Substitutions in a minibinder against a bacterial HicB family antitoxin

The target, a HicB family antitoxin from a type II toxin-antitoxin system: MPREYEYTVILEYDEEIDEYAALVPALPGCTSQGKTSEEALANVREAIRGHIEALRQLGREVPVEDRVKVAV

The starting minibinder: DNYLLLSVVRSLFVLIKQIRKFNDIDPKDIKKLKEYLKFIKKYKDEENVSEEQKKEIKEKLKEIKEILEGVEDEQAEILAEIIDLVLNQ

Co-folded model of the target and the binder:
């Protein structure tokens, strides 16, 4: 198991709640929010940590992201 | 302990808005989800909650979990499982 996990975070401003939403595509259901983009990113770090721990306790696989370079 | 509970609360605040937009949810359930959002909003920014507040949050999470289990959505399904885990702690 890796010592650290790295995930893509999609950061969107949500006008309905007047906050930034942070979504983690590789971890369905793992989201967070904050008044600033920095706060949303800090909160999503904690959300990711909790989500990974919950997946492990449930016996579910923890998704990992990887990158593929393509020469064109 | 409080860490996972509050992480779930924060995820629900955003997730319910997403589910409402992208799923064919019974209008009756949408109204209930909006009421639950107001309740959860009280706790989403808290770093600590009392044991009585935890019990109150868990009671609402149980109701929310039942609605999420009725929605055909991967995010809702996974979060419902995580809520169940939290409820058993």
């Amino acid at each position: 198991m890796p010592r650290e996990y790295e995930y893509t975070v999609i950061l969107e401003y949500d006008e309905e709640i007047d906050e930034y939403a942070a979504l983690v595509p590789a971890l369905p259901g793992c989201t967070s929010q904050g008044k600033t983009s920095e706060e949303a990113l800090a909160n999503v770090r904690e959300a990711i940590r909790g989500h990974i721990e919950a997946l492990r306790q449930l016996g579910r696989e923890v998704p990992v992201e990887d990158r593929v370079k393509v020469a064109v | 302990d409080n860490y996972l509970l509050l992480s779930v609360v924060r995820s629900l605040f955003v997730l319910i808005k997403q589910i409402r937009k992208f799923n064919d949810i019974d209008p009756k359930d949408i109204k209930k989800l909006k009421e639950y959002l107001k309740f959860i909003k009280k706790y989403k920014d808290e770093e600590n909650v009392s044991e009585e507040q935890k019990k109150e949050i868990k009671e609402k999470l149980k109701e929310i979990k039942e609605i999420l289990e009725g929605v055909e959505d991967e995010q809702a399904e996974i979060l419902a499982e995580i809520i169940d885990l939290v409820l058993n702690q």

The site combines a target helix running from Glu46 to Leu58, strands carrying Ala21, Leu23, Thr31 and Gln33, a loop at Pro28 and Gly29, and an acidic edge at Asp14, Glu16 and Glu19. The binder meets it mainly with helices 1 and 4. All structures here are predictions, and every effect on binding is computed from them, not measured. Each round makes substitutions in the incumbent, the best binder so far, and is compared with it.

1. What does Y3W/I78W do? It is expected to hurt, and the starting design stays. Binder Tyr3 lies against target Arg49 and Gly50 and hydrogen-bonds to the backbone there, while binder Ile78 rests on target Pro28. The variant has no reliably placed complex. Tryptophan may be too bulky at either position.

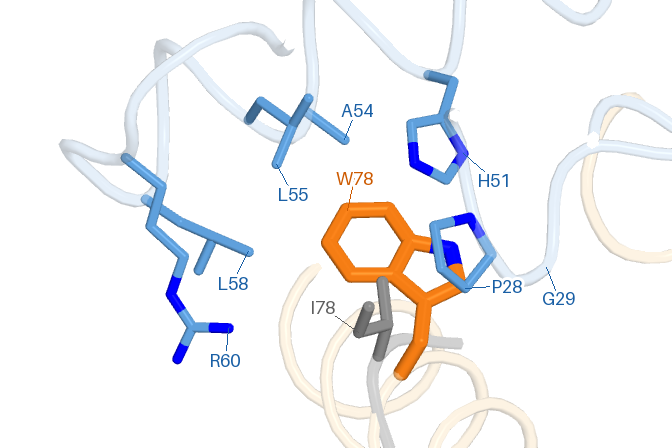
I78W near target Pro28, His51 and Leu55, with the old side chain gray, the new one orange and target residues blue. Each close-up shows one of several predicted models, with close polar atoms joined by dashes; the text goes by what most predictions agree on, which may be fewer bonds.

2. How does K17R/E81D compare? Little change is expected, so neither substitution is kept. Binder Arg17 retains the lysine's salt bridges to target Asp14 and Glu16 and adds packing on Glu16 and Ile17. The shorter binder Asp81 still pairs with target Arg60 but loses Leu58, and binder Glu74 comes off target Pro28. With the charges preserved, the packing gains and losses may cancel.

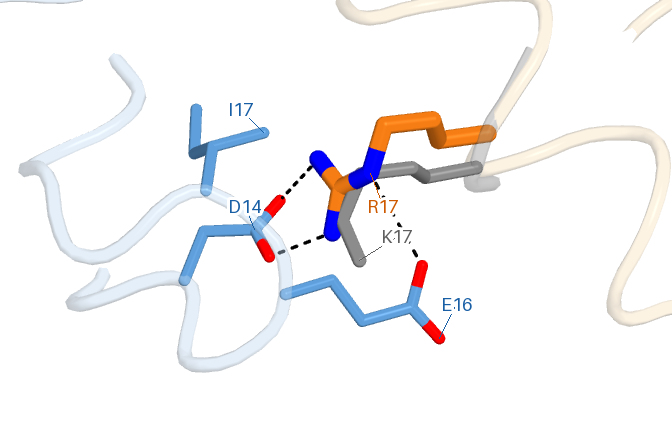
K17R beside target Asp14, Glu16 and Ile17.

3. What follows from Y3F/F13P? Predicted binding is about the same, and the incumbent stands. Binder Phe3 gives up the tyrosine's hydrogen bonding but still covers target Arg49 and Gly50, suggesting that the ring matters more than the hydroxyl. Binder Pro13 keeps target Gln33 and loses Ile17. Proline usually strains a helix, yet the pair shows no net cost.

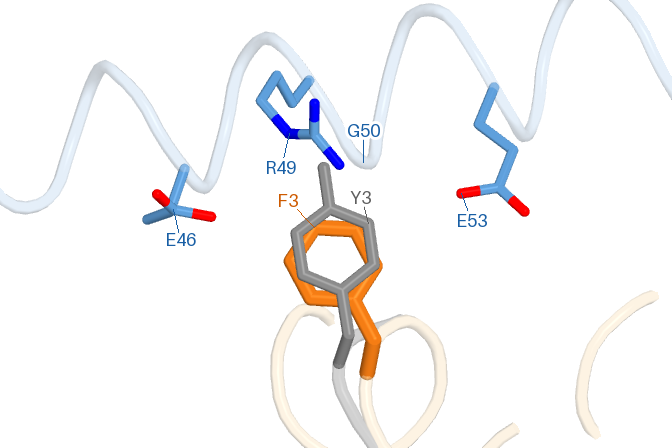
Y3F with target Glu46, Arg49, Gly50 and Glu53.

4. What happens with S11K/F13L/L15F? The set is expected to hurt badly and is dropped. Binder Ser11 hydrogen-bonds with target Thr31, binder Leu15 grazes that same residue, and binder Phe13 lies on target Ile17 and Gln33. The variant's placement is too uncertain to read new contacts. Larger side chains at 11 and 15 could prevent helix 1 from approaching the strand.

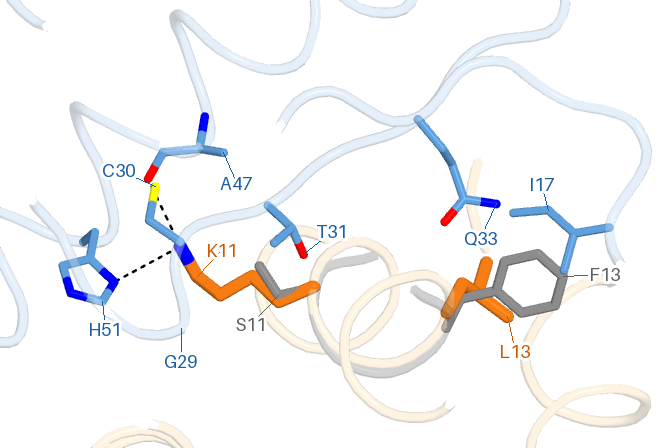
S11K and F13L near target Ile17, Thr31 and Gln33.

5. How does Y3F/R10G/S11T fare? It is expected to hurt and is set aside, with no dependable model of the complex. Phe3 was tolerated in round 3, so suspicion falls on the other substitutions. Glycine removes binder Arg10's light contact with target Thr31 and Gln33 and can loosen a helix. Threonine keeps binder Ser11's hydroxyl, but its extra methyl may crowd target Thr31.

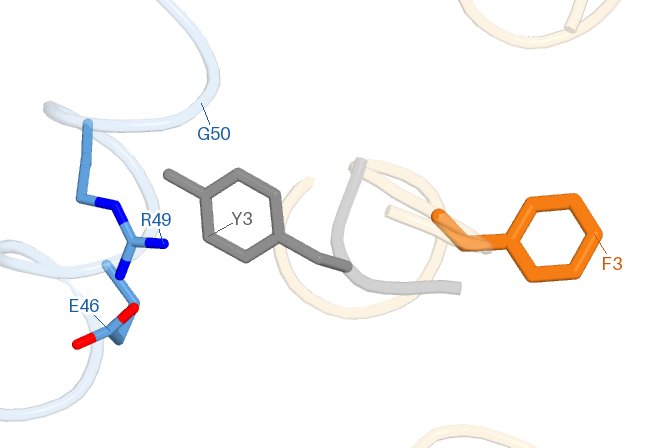
Y3F overlaid on the earlier design's pose, beside target Glu46, Arg49 and Gly50.

6. What comes of E74H/I78L? The pair is expected to hurt, leaving the incumbent in place. Both original binder residues pack on target Pro28, and the variant cannot be positioned with confidence. Leucine is as hydrophobic as isoleucine but branches differently, so shape may matter here, although the histidine could equally be responsible.

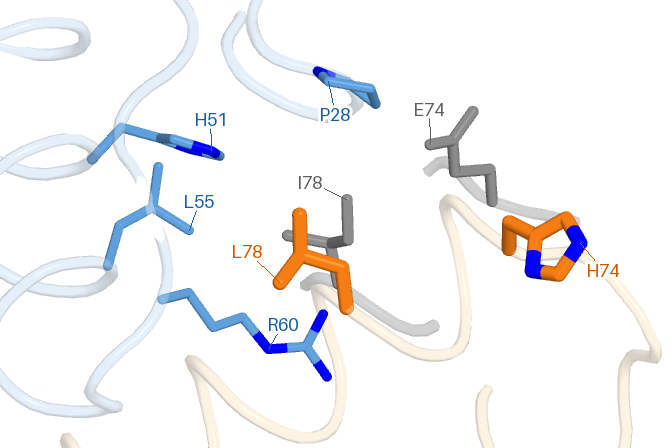
I78L and E74H around target Pro28, His51, Leu55 and Arg60.

7. What is the effect of V14I/K17I/L85Y? These substitutions are expected to hurt and are not kept. Binder Val14 sits on target Ala21 and Thr31, and binder Leu85 on target Ala54, Gln57 and Leu58. No trustworthy arrangement emerges for the variant. Both positions grow, and isoleucine cannot make binder Lys17's salt bridges to target Asp14 and Glu16, so crowding and lost charge are both plausible.

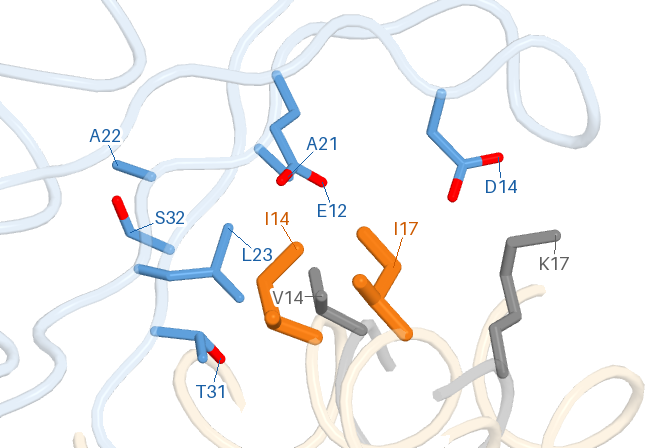
V14I and K17I near target Asp14, Ala21, Leu23 and Thr31.

8. Where does L4F/S11A lead? It is expected to hurt, and the starting design continues. The complex is again poorly defined. Binder Leu4 lies on target Gly50, where a rigid ring may fit less well. Alanine at binder position 11 should cause no crowding, but it lacks the hydroxyl that bonds to the backbone of target Thr31.

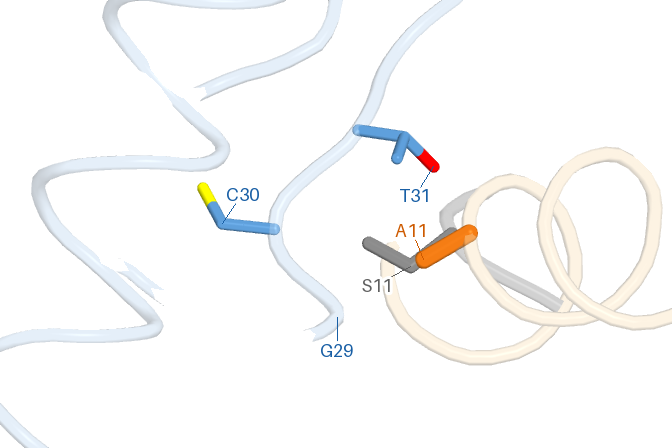
S11A beside target Gly29, Cys30 and Thr31.

9. What about Y3E/S11M? This pair is expected to hurt greatly and is discarded, its position on the target unresolved. Glutamate replaces the binder's ring over target Gly50 with a negative charge near target Glu46. Methionine replaces binder Ser11's hydroxyl with a long nonpolar chain beside target Thr31. Either could disrupt helix 1's fit.

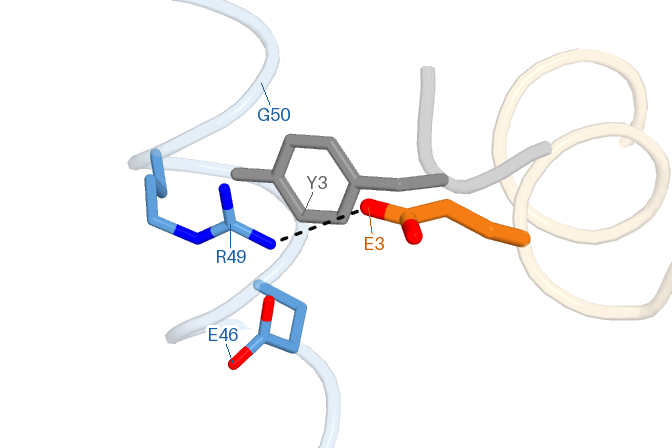
Y3E near target Glu46, Arg49 and Gly50.

10. What does Y3F/S7N bring? It is expected to help, and this variant becomes the incumbent. Binder Phe3 keeps its ring on target Arg49 and Gly50. Binder Asn7 brushes target Glu46 and Ala47, as serine did, and now Gly50 too. Binder Arg10 gains a backbone hydrogen bond to target Gln33 and binder Leu15 settles on target Thr31, while some packing elsewhere is lost. Round 3 makes Asn7 the likelier contributor, but it is never tested alone.

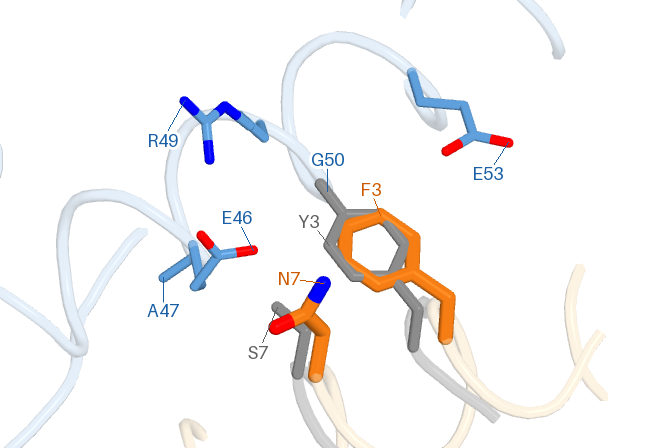
Y3F and S7N along target Glu46, Ala47, Arg49 and Gly50.

11. How does Q75R/L79A turn out? It is expected to help substantially, and both substitutions carry forward. Binder Gln75 packs only on target Pro28 in the incumbent, whereas the longer Arg75 also reaches Gly29. Neither leucine nor alanine at binder position 79 touches the target consistently, and binder Leu15 loses target Thr31. These modest shifts do not explain so large a gain.

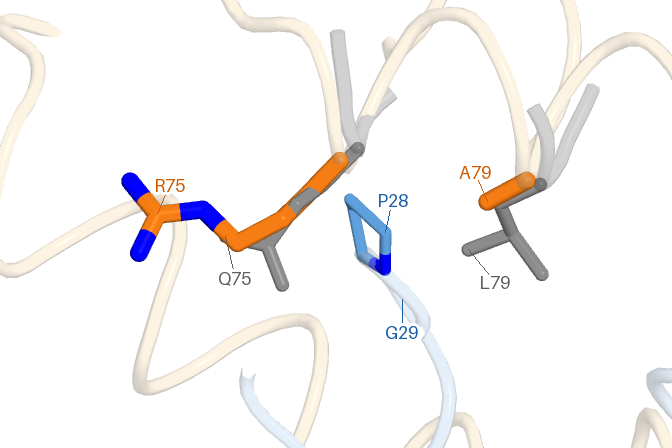
Q75R and L79A by target Pro28 and Gly29.

12. What results from V14I/K17R/L85I? Though chemically conservative, the set is expected to hurt, so the incumbent stays. Binder Ile14 and Ile85 keep their predecessors' partners, and binder Arg17 still bridges to target Asp14 and Glu16. Contacts shift elsewhere: among gains and losses, binder Arg10 and Gln89 lose hydrogen bonds to target Gln33 and Gln57. Altered side-chain shapes may reseat the helices, but the cause is unclear.

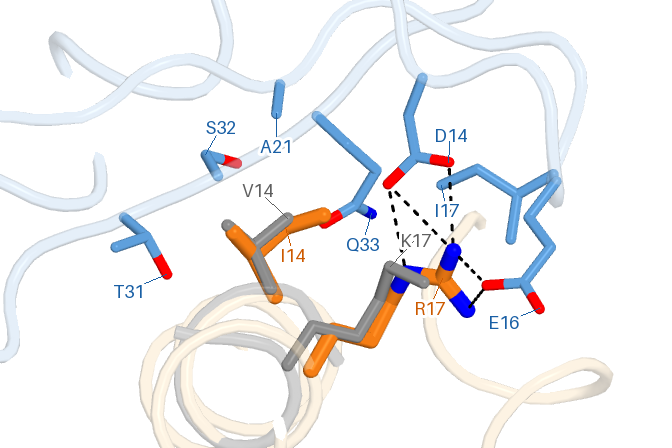
V14I and K17R with target Asp14, Glu16, Ala21, Thr31 and Gln33.

13. What changes with L15A/R75A/A79L? The combination is expected to help and takes over as incumbent. Binder Ala15 stays on target Gly29 and adds a backbone hydrogen bond to Thr31. Binder Ala75 touches only target Pro28, while the restored binder Leu79 now meets Gly29. Binder Ser11 regains its bond to the backbone of target Thr31, and binder Glu81 packs on target Leu58, though binder Arg10 loses its bond to target Gln33. Smaller side chains may let both helices sit closer. Round 11's arginine is evidently dispensable in this combination.

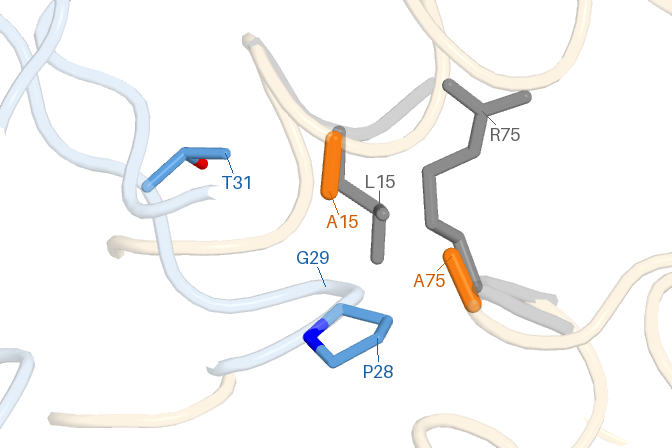
L15A and R75A near target Pro28, Gly29 and Thr31.

14. What does Q18E/E51D offer? It is expected to make no real difference and is not adopted. Binder Glu18 rests on target Leu23 as glutamine did, probably because the two have nearly the same shape. Binder position 51, in helix 3, has no lasting target contact with either acid.

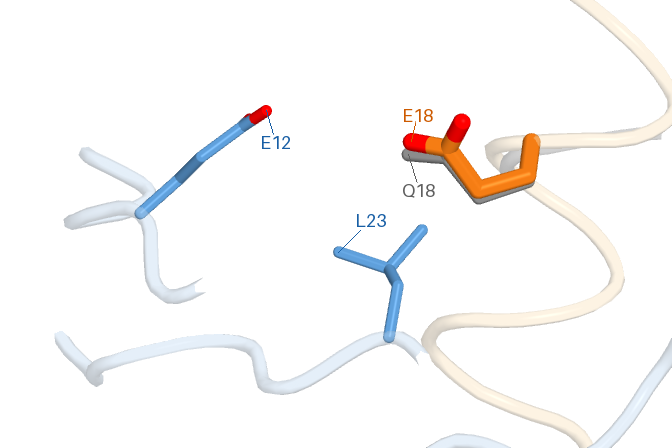
Q18E beside target Glu12 and Leu23.

15. How does K44S/E74L perform? Predicted binding stays level, and the incumbent remains. Binder Ser44 loses the lysine's salt bridge to target Glu19, while binder Leu74 packs on target Pro28 as glutamate did. The bridge may contribute little, or its loss may be offset by renewed packing of binder Phe13 on target Ile17.

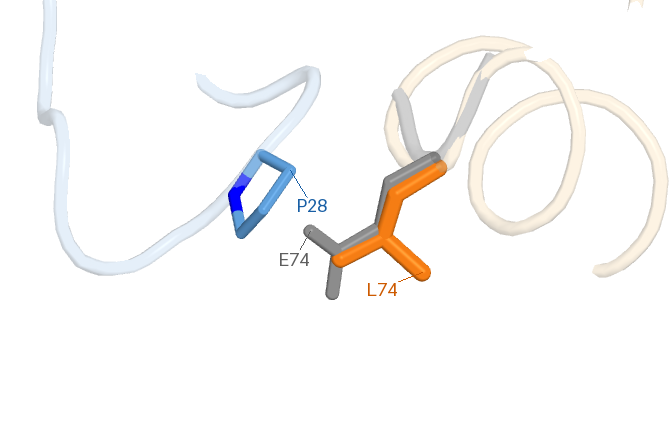
E74L against target Pro28.

16. What is the outcome of F13T/K44N? It is expected neither to help nor to hurt, and is not kept. Binder Phe13 only skims target Gln33, and Thr13 is similarly marginal beside target Ile17 and Gln33. Binder Asn44 forfeits the bridge to target Glu19, and binder Leu79 slips off target Gly29. Positions 13 and 44 both appear peripheral.

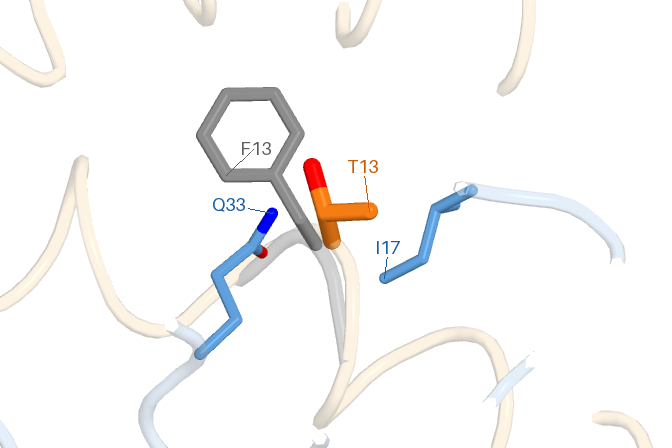
F13T near target Ile17 and Gln33.

The best design overall comes from round 13 and carries Y3F/S7N/L15A/Q75A relative to the start. It has a confidently modelled interface and is predicted to bind far better than the starting design.

Its sequence: DNFLLLNVVRSLFVAIKQIRKFNDIDPKDIKKLKEYLKFIKKYKDEENVSEEQKKEIKEKLKEIKEILEGVEDEAAEILAEIIDLVLNQ

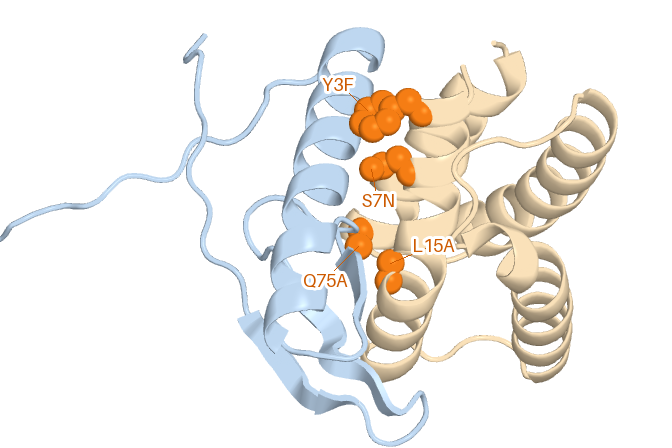
The whole final complex, with the target pale blue, the binder pale orange and side chains that differ from the start as orange spheres.

What does this target want from a binder? Because substitutions came in groups, individual preferences are inferences. Along helix 1, the predictions favor a phenylalanine or tyrosine ring at position 3 and Leu4 over target Gly50. They also favor Asn7, which in the final model hydrogen-bonds to the backbone of target Glu46. Around target Thr31, they favor compact binder residues: Ser11 with its hydroxyl, Val14 and Ala15. Binder position 17 suits a positive charge facing target Asp14 and Glu16.

Along helix 4, the predictions favor binder Ala75, Ile78 and Leu79 against target Pro28 and Gly29. Hydrophobic binder Ile82 and Leu85 cover the target helix around Ala54, and an acid at binder position 81 pairs with target Arg60. Binder positions 13, 18 and 44 look more forgiving.

The predictions argue against replacing binder Ser11, since every variant that did so fared worse. They also caution against tryptophan or glutamate at binder position 3, and against reshaping binder Val14, Ile78 or Leu85, even with similar hydrophobic side chains.